Biochemist: The target is an SCP2 domain-containing protein from Pseudonocardiaceae, and the binder is a nanobody. Residues are numbered sequentially along each chain.
Target sequence: MEFMSQEHVEAMNELLTGSEEVSVAARKLPREYVLGYELTDGPADGATVHWQLRFGTGGTTFALTAVPDADVLLRGDWRVALTAMARNRRSEEQVDDGLVADGDMESLMAAVGEQFAVARKVATLETTFPV
Starting nanobody: EVQLVESGGGLVQAGGSLRLSCAASGRSISDYNMGWFRQAPGKERTFVARIYNLLGFTYYADSVKGRFTISRDNAKNTVYLQMNSLKPEDTAIYYCAATEGYGSVEDYDYWGQGTQVTVSS

This is the structural model for those sequences.
Amino acid sequence: MEFMSQEHVEAMNELLTGSEEVSVAARKLPREYVLGYELTDGPADGATVHWQLRFGTGGTTFALTAVPDADVLLRGDWRVALTAMARNRRSEEQVDDGLVADGDMESLMAAVGEQFAVARKVATLETTFPV
Amino acid sequence: EVQLVESGGGLVQAGGSLRLSCAASGRSISDYNMGWFRQAPGKERTFVARIYNLLGFTYYADSVKGRFTISRDNAKNTVYLQMNSLKPEDTAIYYCAATEGYGSVEDYDYWGQGTQVTVSS
Repeated sequence: MEFMSQEHVEAMNELLTGSEEVSVAARKLPREYVLGYELTDGPADGATVHWQLRFGTGGTTFALTAVPDADVLLRGDWRVALTAMARNRRSEEQVDDGLVADGDMESLMAAVGEQFAVARKVATLETTFPV
Repeated sequence: EVQLVESGGGLVQAGGSLRLSCAASGRSISDYNMGWFRQAPGKERTFVARIYNLLGFTYYADSVKGRFTISRDNAKNTVYLQMNSLKPEDTAIYYCAATEGYGSVEDYDYWGQGTQVTVSS
């Protein structure tokens, strides 16, 4: 399946919803936190690509929609970001994804780092990158 | 239990550059948030930089922002600190550190033994 396609997001959300580990971690949160992505110059005629990760008190979910009130919004060029993500998935040395944080990323990581790490462990799937 | 060994320190003229390495063994650095700290003679150890194991996000002390870059290579199990535009005030023993936690940028569980950096005017 293609990385961050509708199929990929649905498969990840199925795994996250079915995971007790995700639910246990989520219940520690005092509130919901949202991490958004805004990726410019996307593959559909340059349209901006939007993702979001929602860290709710009932679990973690992905969506392919804009999030106007994210706690942190990561902005960058779609091709630069996906190329870096593809190389970092396979590469030995991490490559800069060019993403710039709007919001307090340190506070977000302190609040939801555990939930993010659990979600990544549970929902990592084999994907192909569209770059 | 992760073990950390720093290298790459030395004597350099002001305005010069150095690249420090932190080689890890026992565990993969991909499991940790990694940090660099420094301690000048007679001073407290202070935070320099952190790289998270999520997203590759980084955070820097104000005194080094724009001059220093933290990075990681999971395949080599190594963290780096690229130090550019060095000043005499950067003279210190530099320590690598690791934690599984996401809280304070100053809280780390595992520490290296340090590498000396000396910046002459």
Every structure here is a computer model and every outcome a prediction drawn from such models; nothing was measured. Trial 1 is G56F+Y102V. In the starting nanobody, Gly56 in CDR2 only grazes the target's Gln94, while Tyr102 in CDR3 lies against the target's Gly113 and Glu114. If we introduced both swaps, should we expect the binder to improve?

Structural biologist: No, expect a steep decline. The model finds no placement it can trust, so there are no new contacts to read. Valine is smaller than tyrosine and has no ring to cover that helix, which may contribute, but the two swaps cannot be separated.

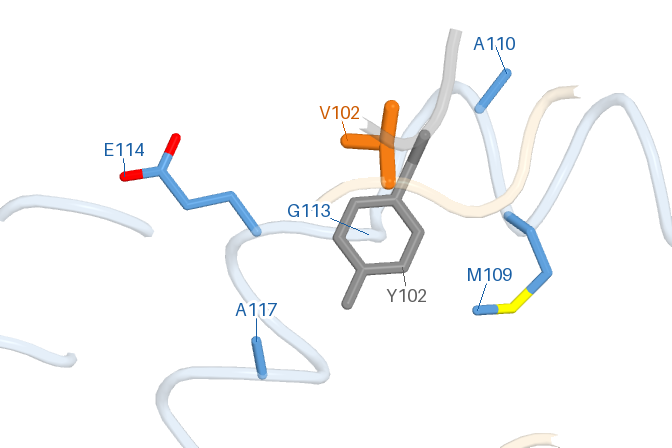
Close-up of Y102V, with the old side chain gray, the new one orange and the target's Met109, Ala110, Gly113, Glu114 and Ala117 blue. These views use one predicted model apiece and draw its polar contacts as dashes; some don't hold up in repeat predictions, and the text doesn't count them.

Biochemist: Trial 2 is Y52L+L55I+Y102N, on the same parent sequence. In CDR2, Tyr52 sits against the target's Met109 and Leu55 against its Phe116; Tyr102 is as before. Give a verdict: tighter, looser, or same binding?

Structural biologist: Looser, by a large predicted margin. Again the model settles on no reliable interface. Two aromatic rings are gone at once, and the loss of their broad surfaces is a plausible cause, though no single swap can be blamed.

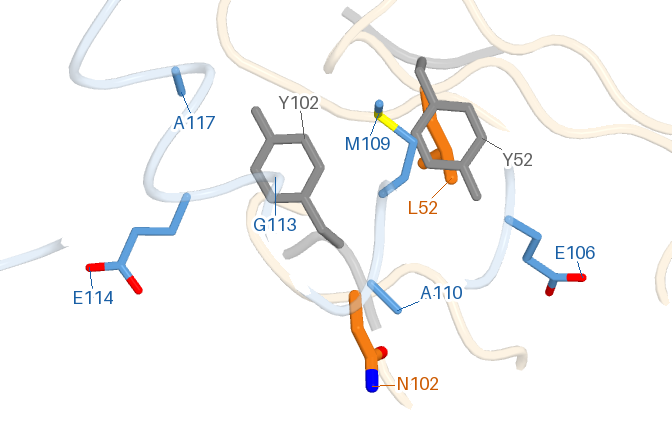
Close-up of Y102N and Y52L, the variant laid onto the earlier pose, near the target's Glu106, Met109, Ala110, Gly113, Glu114 and Ala117.

Biochemist: Trial 3 is G56N+F57Y. Gly56 grazes Gln94, and its CDR2 neighbor Phe57 rests on the target's Met105. Does this variant bind the target more tightly than the parent sequence?

Structural biologist: Yes, it is predicted to bind more tightly, so both swaps are carried forward. The Asn56 side chain now hydrogen-bonds to Gln94 and to the backbone of Val95, and it also touches Asp97. Tyr57 keeps Met105. Elsewhere, Tyr59 loses its hydrogen bond to the target's Glu106, and Val105 loses contact with that residue. A polar amide suits this polar loop, which probably outweighs those losses.

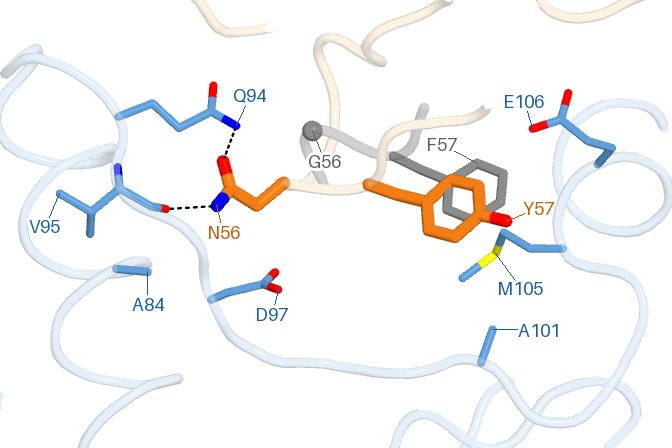
Close-up of F57Y and G56N beside the target's Ala84, Gln94, Val95, Asp97, Ala101, Met105 and Glu106.

Biochemist: Trial 4 is Y52E+N56Y+Y57F. Tyr52 and Tyr57 lie on Met109 and Met105, and Asn56 holds the loop contacts just described. Characterise the binding outcome.

Structural biologist: Impaired binding is predicted. The nanobody adopts a different pose. Tyr56 now nestles among the target's Phe3, Met85, Asn88, Arg89 and Phe129, and the backbones of Glu52 and Tyr56 both hydrogen-bond to Asn88. Phe57 still reaches Met105. The new contacts are numerous, yet they apparently don't repay what the old pose offered.

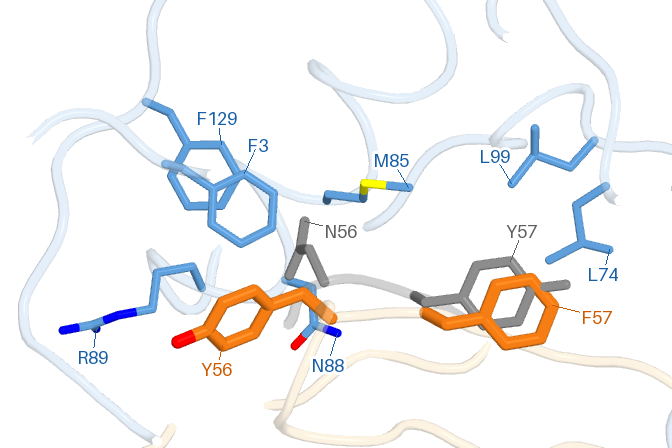
Close-up of N56Y and Y57F, the old binder laid onto the new pose, with the target's Phe3, Leu74, Met85, Asn88, Arg89, Leu99 and Phe129.

Biochemist: Trial 5 is I29V+Y52E+E106S. The nanobody's Ile29 in CDR1 and Glu106 in CDR3 make no lasting contact with the target; Tyr52 covers Met109. Should we expect improvement?

Structural biologist: No, expect a decline. Val29 and Ser106 stay out of contact, and Glu52 merely skims Met109. Asn56 also loses its hydrogen bond to the Val95 backbone and its contact with Asp97. A charged carboxylate is a poor partner for a greasy methionine, which likely matters here.

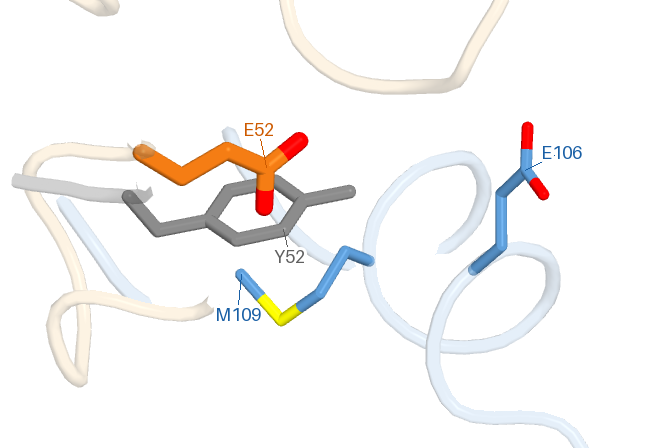
Close-up of Y52E beside the target's Glu106 and Met109.

Biochemist: Trial 6 is S28T+N56G+Y57F. Ser28 in CDR1 has no steady partner, Asn56 bonds to Gln94 and the Val95 backbone, and Tyr57 rests on Met105. Tighter, looser, or same?

Structural biologist: Looser, the models predict. Thr28 remains idle and Gly56 just brushes Gln94. Phe57 actually touches more of the target: Leu35, Leu74, Met105, Met109 and Phe116. That greasy gain doesn't rescue the variant, perhaps because glycine has no side chain to replace asparagine's hydrogen bonds.

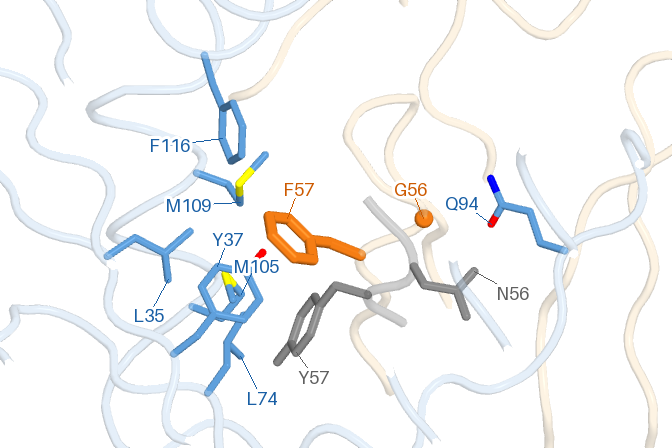
Close-up of Y57F and N56G beside the target's Leu35, Tyr37, Leu74, Gln94, Met105, Met109 and Phe116.

Biochemist: Trial 7 is L54F+G103R. Leu54, in CDR2, sits against the target's Met109, Gly113, Phe116, Ala117 and Arg120, and its backbone hydrogen-bonds to Arg120. Gly103 in CDR3 grazes Ala110. Does the variant bind more tightly than the parent sequence?

Structural biologist: No; binding is predicted to be far weaker. Phe54 keeps Met109, Phe116 and Arg120 but gives up Gly113, Ala117 and the backbone hydrogen bond. Arg103 does no more than glycine did. Leu55 gains Met109, while Asn56 loses Asp97. The bulkier ring may simply fit this patch less well than leucine.

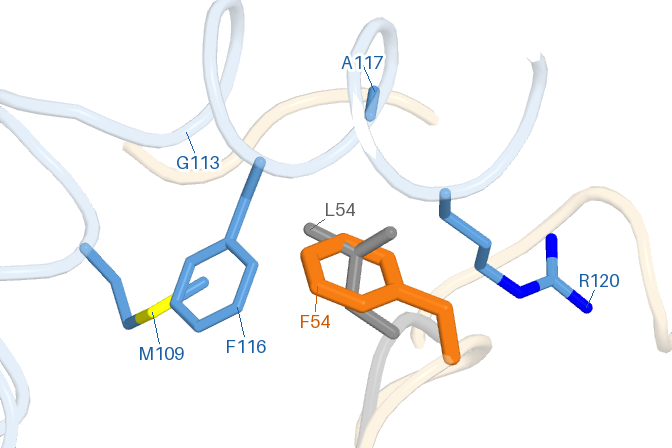
Close-up of L54F beside the target's Met109, Gly113, Phe116, Ala117 and Arg120.

Biochemist: Trial 8 is L54Y+N56R. Leu54 has the helix contacts just listed, and Asn56 its hydrogen bonds to Gln94 and Val95. Characterise the binding outcome.

Structural biologist: Severely impaired binding is predicted, with no dependable pose to examine. Tyrosine brings size and a polar hydroxyl to a largely greasy site, a possible reason, but the arginine arrives with it and could equally be responsible.

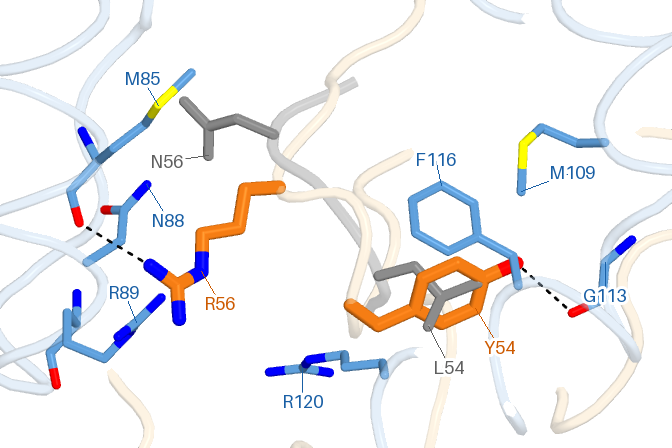
Close-up of N56R and L54Y with the target's Met85, Asn88, Arg89, Met109, Gly113, Phe116 and Arg120.

Biochemist: Trial 9 is Y52L+L55W. Tyr52 covers Met109 and Leu55 meets Phe116. Should we expect the binder to improve?

Structural biologist: No, expect a large decline. The model commits to no interface, so contacts cannot explain the result. One possibility is size: leucine is smaller than the tyrosine it replaces, and tryptophan much larger than the leucine.

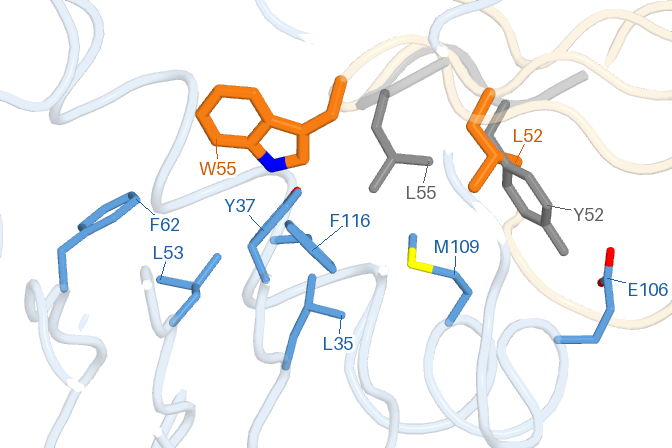
Close-up of L55W and Y52L beside the target's Leu35, Tyr37, Leu53, Phe62, Glu106, Met109 and Phe116.

Biochemist: Trial 10 is N56G+V105T. Asn56 holds Gln94, Asp97 and the Val95 backbone; Val105, in CDR3, has no steady contact in the parent sequence. Tighter, looser, or same?

Structural biologist: Looser, by prediction. Gly56 retains only a hydrogen bond from its own backbone to Gln94, and Thr105 finds no partner. The missing asparagine side chain is the likelier cause, since position 105 is out of contact both before and after.

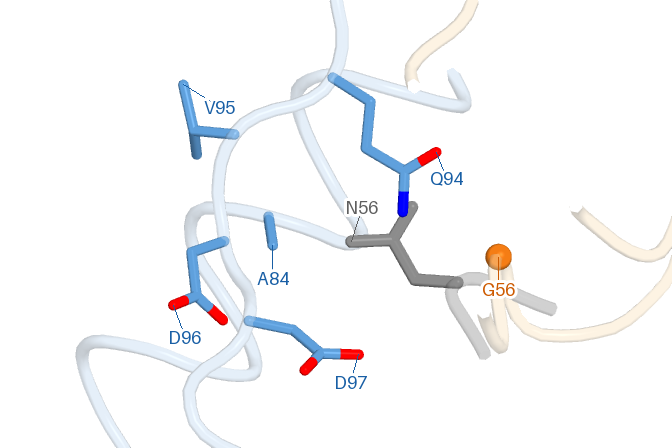
Close-up of N56G beside the target's Ala84, Gln94, Val95, Asp96 and Asp97.

Biochemist: Trial 11 is Y102D+G103N. Tyr102 now lies on Met109 and Gly113, and Gly103 grazes Ala110. With respect to the target, is this tighter than the parent sequence?

Structural biologist: No; much weaker binding is predicted. Asp102 only skirts Met109, Ala110 and Gly113, and Asn103 has no lasting contact. Gains appear elsewhere: the nanobody's Arg50 forms a salt bridge with the target's Glu106, Ile51 meets Gln94 and Leu55 meets Met105. Asn56, however, loses the Val95 backbone. A small, charged side chain probably covers Met109 poorly.

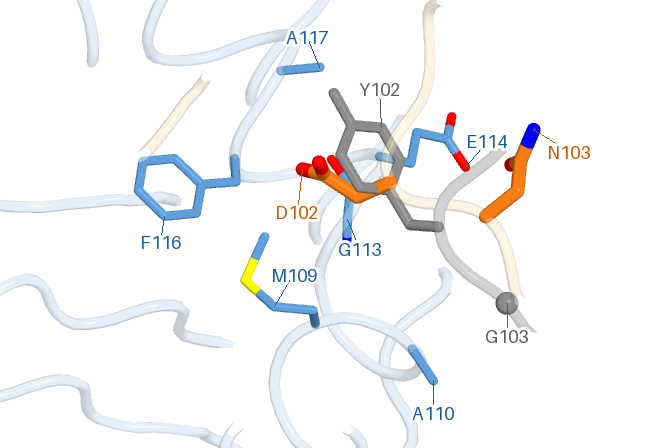
Close-up of Y102D and G103N with the target's Met109, Ala110, Gly113, Glu114, Phe116 and Ala117.

Biochemist: Trial 12 is I51F+Y59F, both in CDR2. Ile51 grazes Gln94, and Tyr59 rests against the target's Glu106. Characterise the binding outcome.

Structural biologist: Impaired binding is expected. Phe51 makes fuller contact with Gln94, but Phe59 barely reaches Glu106. Tyr57 adds Leu74 and Ala101, while Asn56 loses its hydrogen bond to Gln94. That lost polar contact may count, though the overall picture is too mixed to settle the matter.

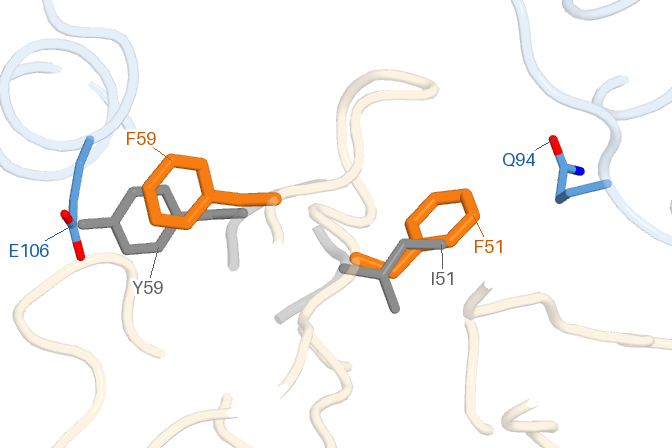
Close-up of Y59F and I51F beside the target's Gln94 and Glu106.

Biochemist: Trial 13 is L55I+Y102N. Leu55 meets Phe116, and Tyr102 lies on Met109 and Gly113. Should we expect improvement?

Structural biologist: No, expect a decline. Ile55 touches Leu74, Met109 and Phe116, more than leucine did. Arg50 gains a salt bridge with the target's Glu106, and Tyr57 gains Ala101. Asn102, though, has only glancing contact with Met109, Ala110, Gly113 and Glu114. The small polar amide is a weak stand-in for an aromatic ring, which seems the likelier problem.

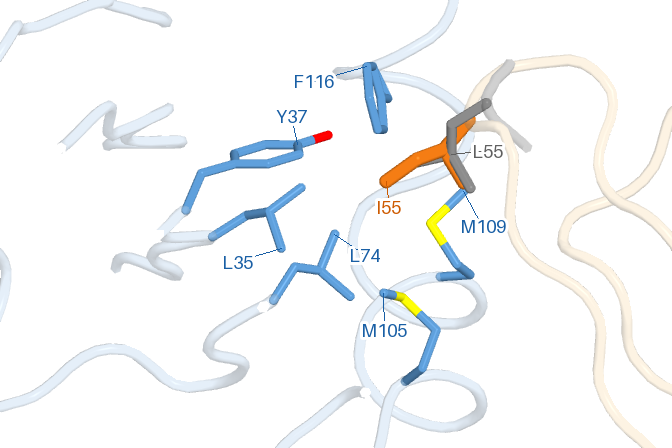
Close-up of L55I beside the target's Leu35, Tyr37, Leu74, Met105, Met109 and Phe116.

Biochemist: Trial 14 is Y52W+L55I+Y59F. Tyr52 covers Met109, Leu55 meets Phe116, and Tyr59 rests on Glu106. Tighter, looser, or same?

Structural biologist: Looser, and by a wide predicted margin. Trp52 reaches Met105, Glu106 and Met109, Phe59 stays on Glu106, and Arg50 again pairs with Glu106. Ile55 shifts from Phe116 to Met105. Losing Phe116 may hurt, but the contacts alone don't account for so large a drop.

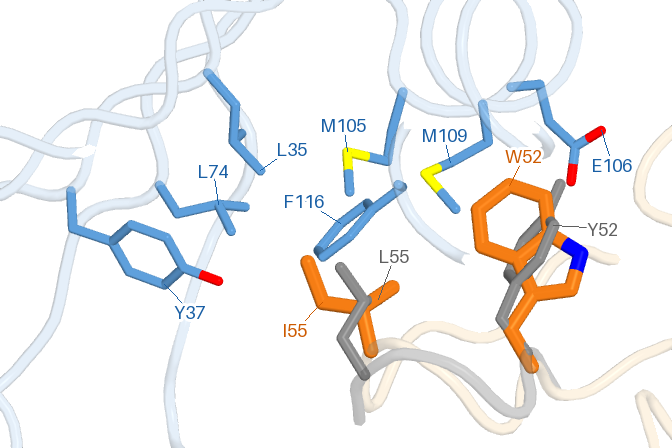
Close-up of L55I and Y52W beside the target's Leu35, Tyr37, Leu74, Met105, Glu106, Met109 and Phe116.

Biochemist: Trial 15 is Y52E+S104L. Tyr52 covers Met109, and Ser104 in CDR3 has no steady contact. Does it bind more tightly than the parent sequence?

Structural biologist: No; weaker binding is predicted. Glu52 still lies against Met109, and Leu104 gains contact with the target's Glu106, including a hydrogen bond from its backbone. But Asn56 trades Gln94, Asp97 and the Val95 backbone for a hydrogen bond to Asn88. Losing that loop anchor, along with placing a charge on methionine, may explain the decline.

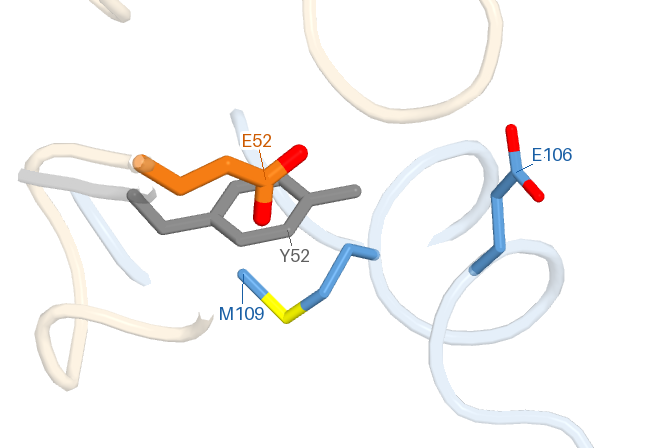
Close-up of Y52E with the target's Glu106 and Met109.

Biochemist: Trial 16 is I51V+L54I+L55I. Ile51 grazes Gln94; Leu54 spans Met109, Gly113, Phe116, Ala117 and Arg120, with its backbone bonded to Arg120; Leu55 meets Phe116. Characterise the binding outcome.

Structural biologist: Improved binding is predicted, and all three swaps join the parent sequence. Val51 still grazes Gln94. Ile54 drops Gly113 but keeps everything else, including the backbone hydrogen bond. Ile55 now touches Met105, Met109 and Phe116. Isoleucine keeps the greasy character this patch seems to favor, but the share of each swap is unknown.

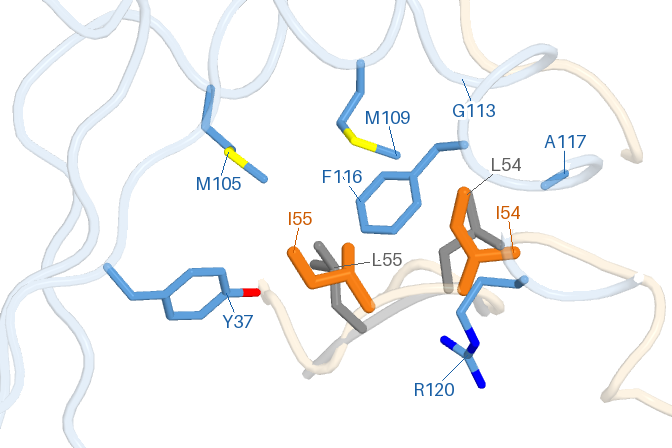
Close-up of L54I and L55I beside the target's Tyr37, Met105, Met109, Gly113, Phe116, Ala117 and Arg120.

Biochemist: Trial 17 is S28T+Y59I. Ser28 has no steady contact, and Tyr59 rests on Glu106. Should we expect the binder to improve?

Structural biologist: Yes, improvement is expected, and both swaps are kept. Thr28 stays out of contact, and Ile59 still rests on Glu106. The gains lie nearby: Tyr57 adds Leu74, and Val105 touches Glu106 and hydrogen-bonds to it through its backbone. Those may help, but the swapped residues' own contacts don't explain the result.

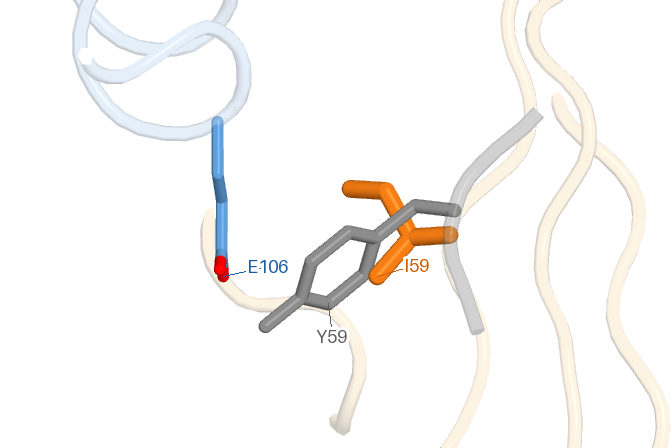
Close-up of Y59I beside the target's Glu106.

Biochemist: Which sequence stands as the overall best?

Structural biologist: The one from trial 17, carrying S28T, I51V, L54I, L55I, G56N, F57Y and Y59I. It is predicted to bind far better than the starting nanobody.
Final nanobody: EVQLVESGGGLVQAGGSLRLSCAASGRTISDYNMGWFRQAPGKERTFVARVYNIINYTIYADSVKGRFTISRDNAKNTVYLQMNSLKPEDTAIYYCAATEGYGSVEDYDYWGQGTQVTVSS

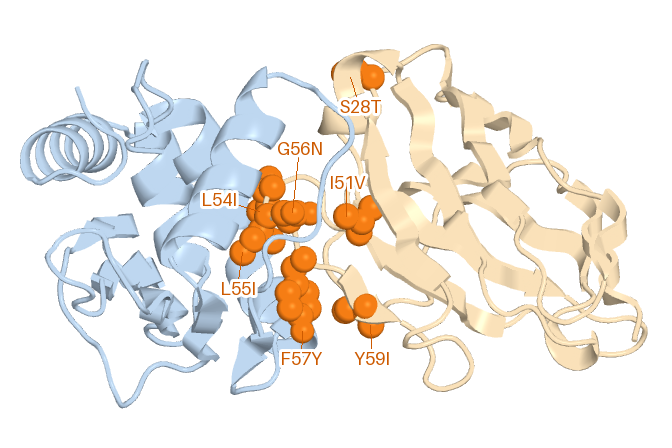
The whole final complex, with the target pale blue, the binder pale orange and the side chains that differ from the start shown as orange spheres.

Biochemist: So what does this target want from a binder?

Structural biologist: The predictions favor a greasy CDR2 ridge against the helices. Positions 54 and 55 need aliphatic side chains, which meet Met105, Met109, Phe116 and Ala117; every variant with an aromatic at either one fared far worse. Isoleucine at 55 also appeared in losing combinations, so it is no guarantee.

Tyrosine is favored at 52 and 102, where it covers Met109. Leucine, glutamate and tryptophan at 52 all came in losing variants, as did valine, asparagine and aspartate at 102, though always alongside other swaps.

Position 56 wants a small polar side chain: asparagine reaches the Val95 backbone, whereas glycine, arginine and large aromatics there accompanied declines. Tyrosine at 57 looks preferable to phenylalanine, and isoleucine at 59 to phenylalanine, but neither is isolated.

At the edge, the nanobody's framework meets the target's Glu93 and Gln94, with Arg19 forming a salt bridge to Glu93. Those positions were never varied, so keeping them is simply the cautious choice. Above all, avoid acids at 52 and 102, and bulky rings at 54 and 55.